# Shaping a minibinder against a FeoA-like domain

The binder covers the exposed edge of a β-strand, along with neighbouring helices and loops, on a bacterial ferrous iron transporter FeoA-like domain-containing protein.

Target sequence: MTHDKKKTPKILALVQAPPGVPLKLVSIDGGQGVRQRLFALGLHIEDTIELQSQAILRGPVLVHNLASNTSIALGRGVAQKIVVERLDER

The starting minibinder, 90 residues long: SNNNDGFTVTVQHDHDKDKPDPPIDIILDIKEKGGPPTRLNVTVDPDEAENVIINFILPSGVRIRIRIRAIYDSEKQEYNVVVRVEEIPQ

Predicted complex (target, then binder):
């Protein structure tokens, strides 16, 4: 039996992140069209954002940008392309 | 709306007519009676637009369900957007 467990990755897809945890927007994996769309909504690389509570199986994900104090609802197709880094420390 | 017995919702929407299948950008200003408006930005792809459901918590702590139906009218080259807001008991 092995006890060598890896830490939960700090870098993960937005849709897999815990709600209520500060996150840094690391990358957007959908090409320039998706990046332009998120830029127009005020979501930029390095922004600090937070996934808010919601029904996790259906509908858009709700994101709060802590830097601008704004909320953005993203269709799940767009949201699946966002990579974030957890900023919570143990 | 001049009705003060619930929520007032102001809706703005736009899409880039020069692109194929552009996302629909929707800006909601949601106001409780006697309170300031709270802004929520929404972006969804056309295949998601006809049945958008968002559970949102206002700064007051009140939980609401927002239902958006955005239906494209090809004759006018415009979206018809209907938004309903209802309080979710907690």

The target's edge strand runs from S71 to L74. On one side lies a target helix carrying V34, R37, L38 and L41, and on the other lie the target's P60 and L62. Beyond the strand, target G75 leads into a helix bearing R76, G77 and V78. The binder lays its third strand along this edge.

All structures and outcomes here are computed, and it would take experiments to confirm them. Residues belong to the binder unless identified as the target's.

## Step 1

Problem: What do N41->K and F56->I do to the starting design?

Solution: The variant ranks far lower and is dropped. N41 touches target L41 and forms backbone hydrogen bonds with target S71 and A73, while F56, on the fourth strand, covers target L62 and S71. The edited binder cannot be placed reliably. Lysine may be unwelcome near the helix carrying the target's positive R37.

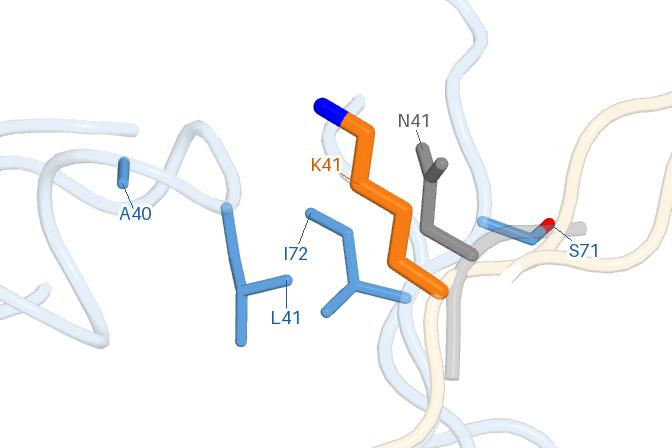
N41->K beside target L41, S71 and I72, with the old side chain gray, the new one orange and target residues blue. Here and below, any dashes link polar atoms that lie close in one sampled model; the text goes by what most predictions agree on, which may be fewer bonds.

## Step 2

Problem: How does the design fare with L40->V and E48->N?

Solution: This pair is predicted to be very harmful. L40 rests against target S71 and I72, and loop residue E48 hydrogen-bonds to the backbone of target R76. Both replacements are shorter and may fall out of reach, though there is no dependable model of the complex to check.

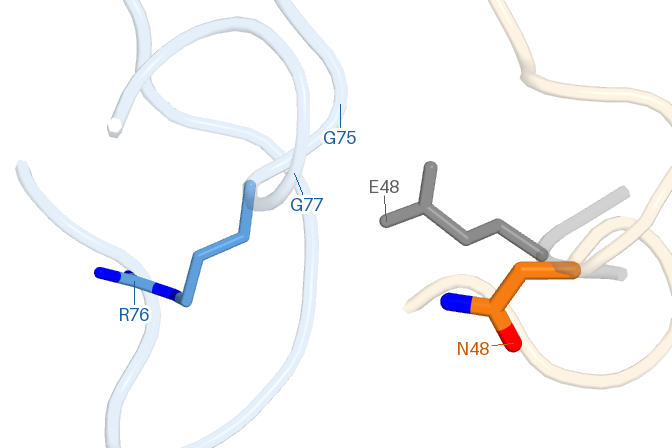
E48->N near target G75, R76 and G77.

## Step 3

Problem: What follows from the loop edits E48->D and A49->P?

Solution: The design ranks far lower, with no settled position on the target. Aspartate keeps the charge of E48 but has less reach toward the backbone of target R76. A49 has no stable contact, yet proline there could reshape the loop.

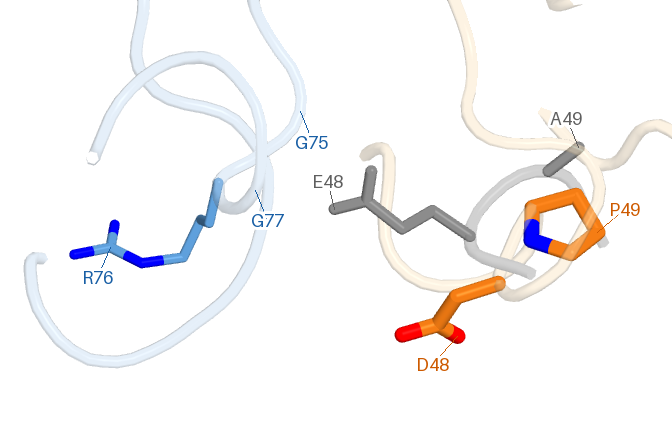
E48->D and A49->P, overlaid on the earlier pose, near target G75, R76 and G77.

## Step 4

Problem: How do N41->R and F56->S compare with the start?

Solution: Together they rank far lower, and the binder's placement becomes uncertain. Arginine puts a long, positive side chain beside target L41, while serine removes the nonpolar ring that covers target L62. Either could be responsible.

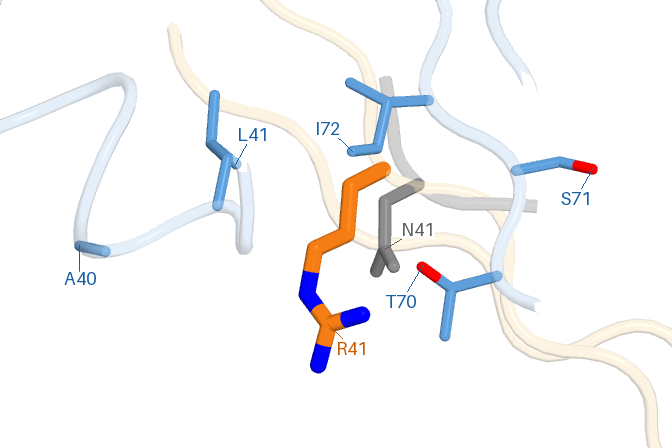
N41->R with target A40, L41, T70, S71 and I72.

## Step 5

Problem: What happens with K19->Q, L40->Y and D45->W?

Solution: The combination is predicted to be very harmful, so the start remains the best design so far. Before editing, K19 has no lasting contact, D45 grazes target V78, and L40 lies against target S71 and I72. No reliable complex emerges afterwards, possibly because the new rings crowd the paired strands.

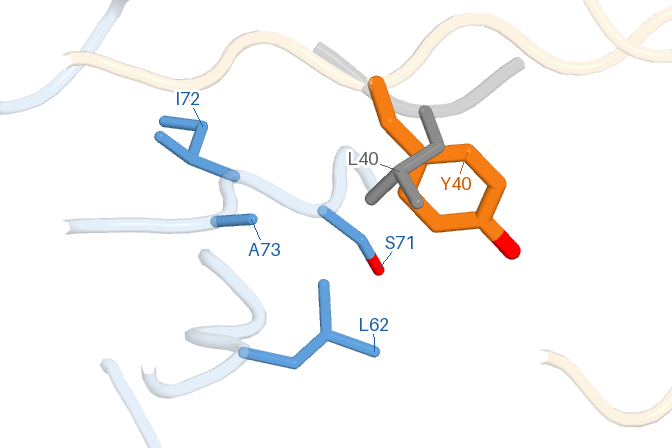
L40->Y beside target L62, S71, I72 and A73.

## Step 6

Problem: What is the effect of D25->M, T43->Y and D45->Q?

Solution: The variant ranks far higher and becomes the best design so far. Y43 keeps threonine's backbone bonds to target A73 and G75 and its contacts with target L41 and L74, and also reaches target R37, L38 and V78. On the second strand, M25 meets target R37 and L41, and loop residue Q45 meets target G77 and V78, where both aspartates made only glancing contact.

Elsewhere, D14 gains a salt bridge to target R37, which P23 no longer touches, and E48 gains a bond to the backbone of target G77. Fuller coverage of the helices plausibly explains the gain, but no edit is isolated.

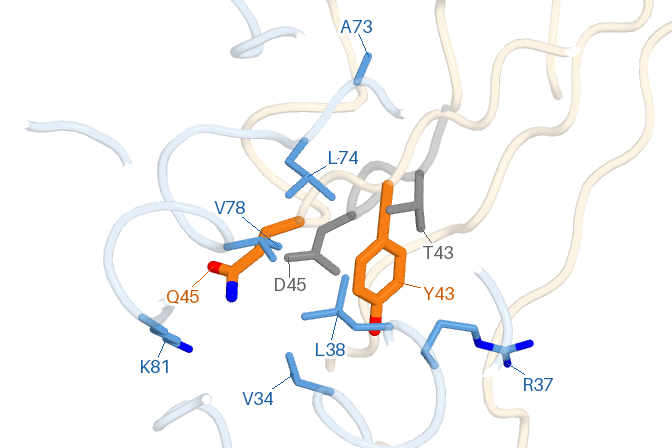
T43->Y and D45->Q among target R37, L38, L74 and V78.

## Step 7

Problem: Where do D14->Y and N41->P take the design?

Solution: It ranks far higher, and both edits are carried forward. On the first strand, Y14 lies against target R37 in place of the salt bridge. P41 retains the contact with target L41 and the backbone bond to target A73, and adds target I72. Proline can still accept a hydrogen bond through its carbonyl, and its rigid, nonpolar ring may suit these neighbours, although Y14 could share the credit.

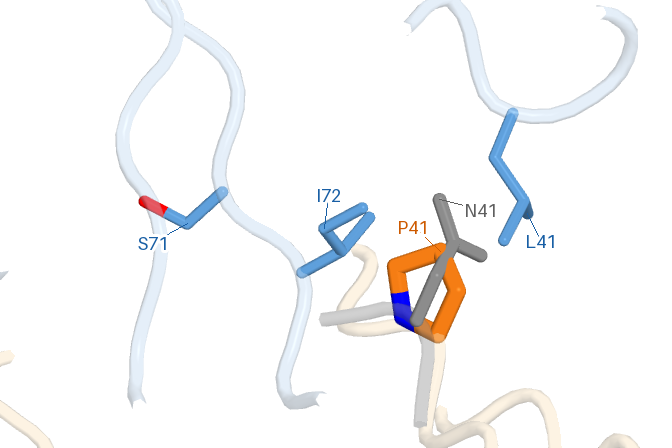
N41->P next to target L41, S71 and I72.

## Step 8

Problem: What comes of V52->I and I54->M on the fourth strand?

Solution: They are predicted to be harmless, with no gain, and are not kept. I52 touches target P60 as valine does, and M54 adds target P60 to the existing contact with target A73. This patch seems to accept several nonpolar shapes.

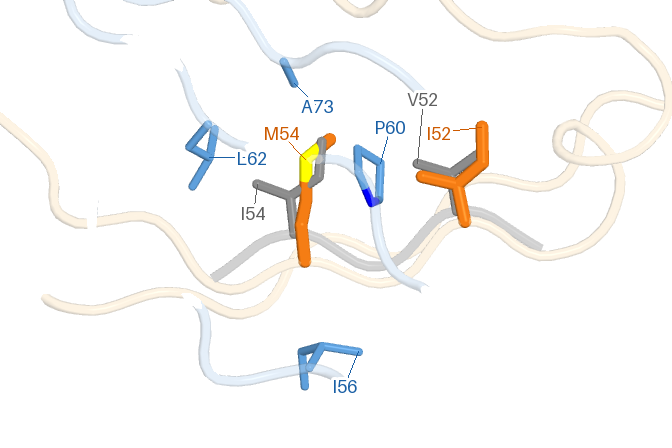
V52->I and I54->M near target I56, P60, L62 and A73.

## Step 9

Problem: How does the design respond to L40->F and F56->V?

Solution: It ranks far lower, without a trustworthy bound arrangement. L40 and F56 jointly cover target L62, S71 and I72. Enlarging one while shrinking the other may spoil that fit, even though both remain hydrophobic.

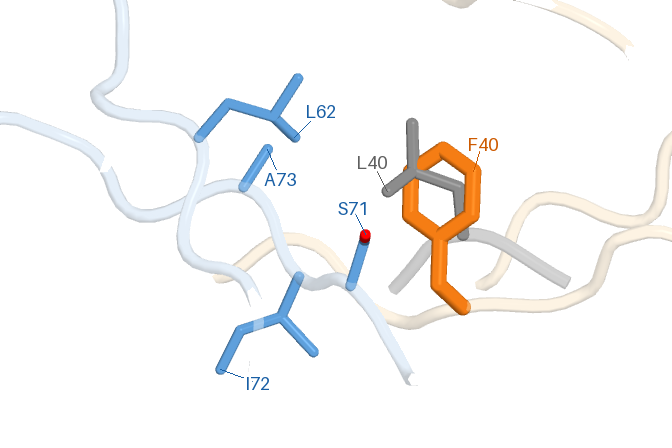
L40->F, overlaid on the earlier pose, with target L62, S71, I72 and A73.

## Step 10

Problem: What results from M25->T and Y43->L?

Solution: The variant ranks higher and is now the best design so far. T25 trades methionine's contact with target L41 for a hydrogen bond to target R37. L43 preserves tyrosine's backbone bonds and its contacts with target R37, L38, L74 and V78, and picks up target L41. P23 also settles against target V34. Leucine may fit this largely aliphatic hollow more neatly, while threonine gives the arginine a polar partner.

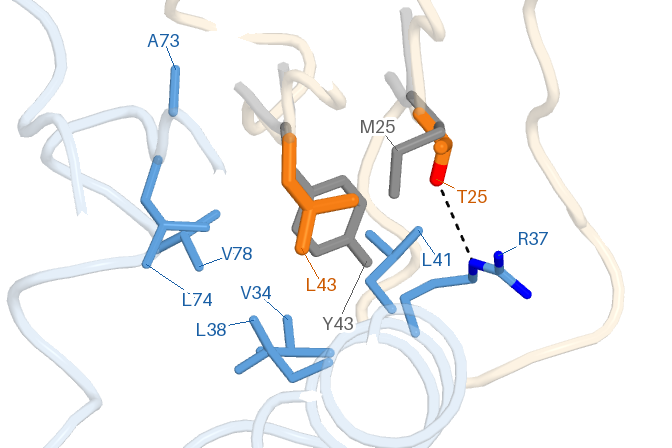
M25->T and Y43->L among target R37, L38, L41, L74 and V78.

## Step 11

Problem: How do T25->I and P41->K affect the ranking?

Solution: The design ranks far lower, and its position on the target is unresolved. Isoleucine has no hydroxyl to offer target R37, and lysine brings charge to the spot where proline meets target L41 and I72. This echoes steps 1 and 4, though a positive residue at 41 has always come with another edit.

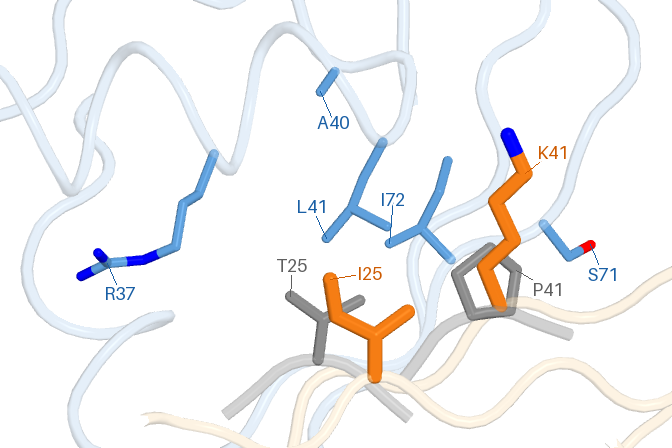
T25->I and P41->K near target R37, L41 and I72.

## Step 12

Problem: What happens when P41->N and L43->Y restore two earlier residues?

Solution: The reversal is predicted to be very harmful. Both positions keep their contacts, and N41 even adds a backbone bond to target S71. Farther off, Q45 loses target V78 and N55 loses its backbone hydrogen bond to target Q54. These shifts hardly explain so large a drop, but its direction agrees with steps 7 and 10.

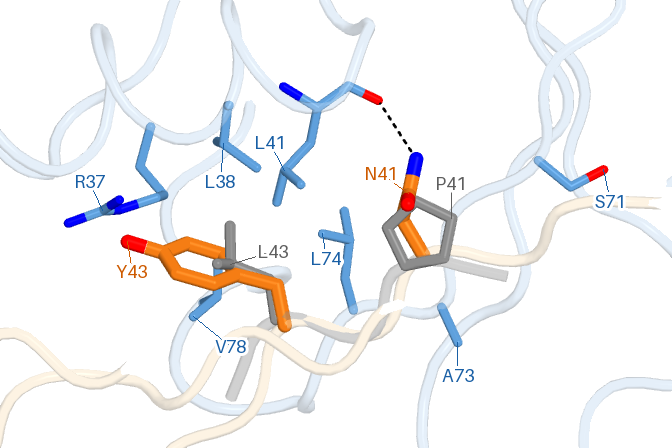
P41->N and L43->Y with target R37, L38, L41, S71 and L74.

## Step 13

Problem: Where does a variant with L40->Y and P41->I stand?

Solution: It ranks lower than the best design so far. I41 reproduces proline's contacts with target L41, I72 and A73, whereas Y40 gives up leucine's hold on target S71 and I72. That points toward position 40, although losing proline's rigidity may also matter.

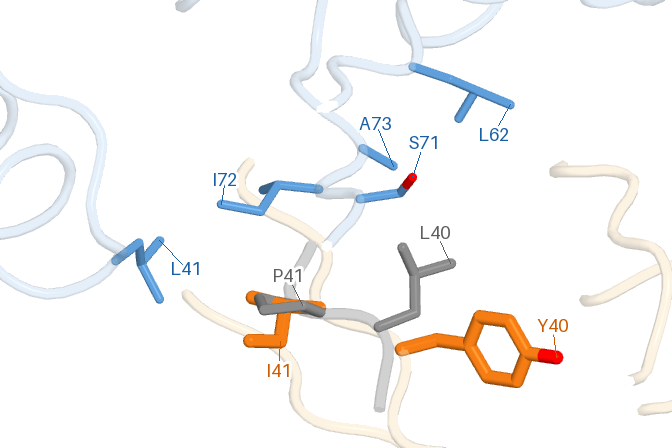
L40->Y and P41->I beside target L41, S71, I72 and A73.

## Step 14

Problem: What do Q45->L and E48->Y do in the loop after the third strand?

Solution: They are predicted to be very harmful, and the binder sits differently. Q45's contacts with target G77 and V78 give way to faint ones with target L41 and A73. Y48 bonds to the backbone of target G75 instead of target R76 and G77. Glutamate probably suits the start of this helix, where backbone NH groups welcome a negative charge.

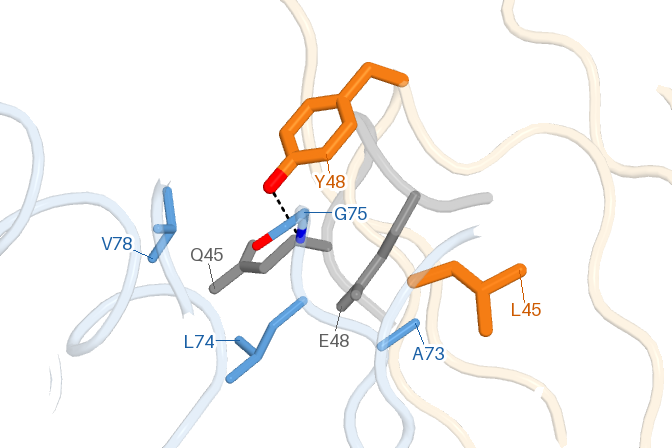
Q45->L and E48->Y near target A73, L74, G75 and V78, with the old binder overlaid on the new pose.

## Step 15

Problem: How does F56->I fare alongside Q77->D?

Solution: The ranking is about the same, and neither edit is adopted. I56 still touches target L62, although I54 loses target A73. Position 77, on the sixth strand, makes no lasting contact either way. An aromatic ring at 56 appears dispensable here, which casts more suspicion on N41->K in step 1.

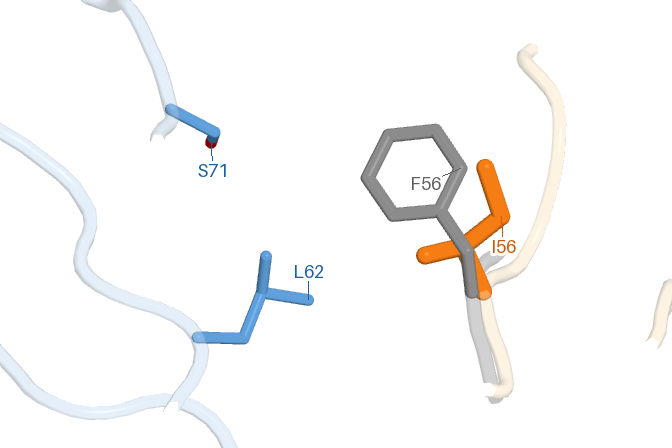
F56->I beside target L62 and S71.

## Step 16

Problem: What is the outcome of P20->Q and D21->Y?

Solution: The pair is predicted to be harmless, leaving the best design so far in place. Of these loop residues, only D21 brushes the target, at its K81, and neither replacement makes a stable contact. There seems to be little at stake here.

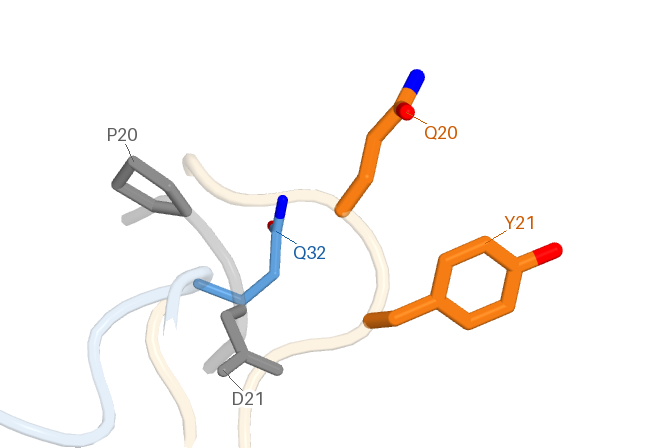
P20->Q and D21->Y with target Q32, the old binder overlaid on the new pose.

## Step 17

Problem: What do D21->K and L40->S bring?

Solution: The variant ranks far lower. K21 loses a faint contact with target K81, and small, polar S40 no longer engages target S71 and I72. Despite minor gains around target G75 and R76, the binder's P23, I54 and F56 let go of target V34, A73 and L62, respectively. Since position 21 tolerates tyrosine, serine is the likelier cause, perhaps because L40 also supports nearby packing.

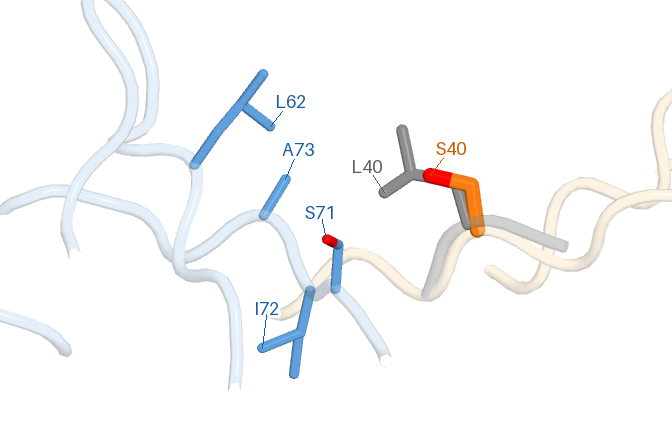
L40->S with target L62, S71, I72 and A73.

## Step 18

Problem: How does the design rank with D21->E and R65->G?

Solution: It stays about level, and the edits are not kept. E21 skims target K81 much as aspartate does. Glycine, on the fifth strand, removes only a marginal contact with target I56, while F56 gains target S71. Both edited positions appear peripheral.

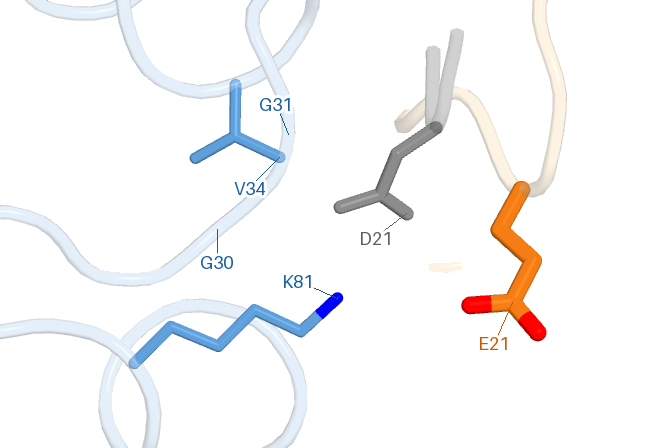
D21->E near target G30, G31, V34 and K81.

## Step 19

Problem: What follows from V42->F, L43->T and Q45->N?

Solution: The set is predicted to be very harmful, and the binder changes position. F42 meets target L62 where valine meets target A73. T43 loses leucine's hollow and its backbone bonds, and N45 leaves target G77 and V78. Threonine allows strand pairing in the starting design, so the disruption probably also involves the bulky F42 or the shorter N45.

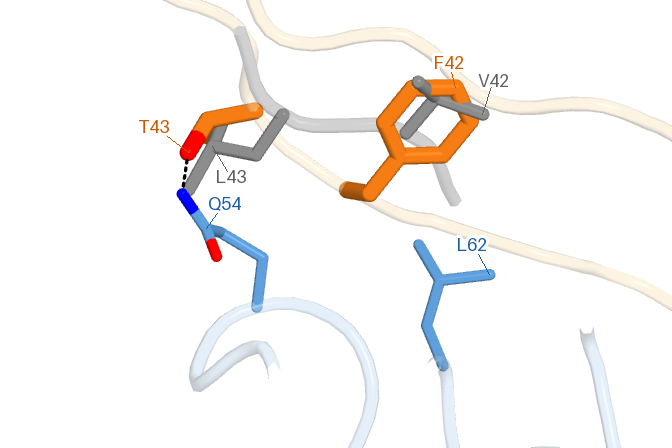
V42->F and L43->T near target Q54 and L62, with the old binder overlaid on the new pose.

## What this target wants from a binder

The overall best is the design from step 10, which ranks far higher than the start. It carries D14->Y, D25->T, N41->P, T43->L and D45->Q.

Final sequence: SNNNDGFTVTVQHYHDKDKPDPPITIILDIKEKGGPPTRLPVLVQPDEAENVIINFILPSGVRIRIRIRAIYDSEKQEYNVVVRVEEIPQ

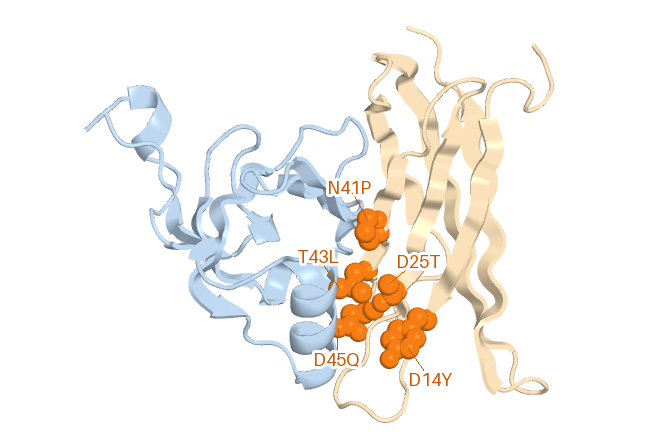
The whole final complex, with the target pale blue, the binder pale orange and side chains that differ from the start as orange spheres.

The predictions favor a binder strand whose backbone pairs with target A73 and G75, with closely fitting nonpolar side chains along it. That means leucine at 40 against target S71 and I72, proline at 41 by target L41 and I72, valine at 42 over target A73, and leucine at 43 among target L38, L41, L74 and V78.

Around this core, they favor Y14 and T25 as partners for target R37, Q45 beside target G77 and V78, and E48 bonding to the backbone of target R76 and G77. Positions 52, 54 and 56 accept more than one nonpolar side chain over target P60 and L62, while 20, 21, 65 and 77 appear to matter little.

The edits to avoid are those found in lower-ranking variants: smaller or aromatic residues at 40, positive charge at 41, bulk at 42 combined with a small residue at 43, and replacement of glutamate at 48. Because the edits come in groups, each preference for a single position remains an inference.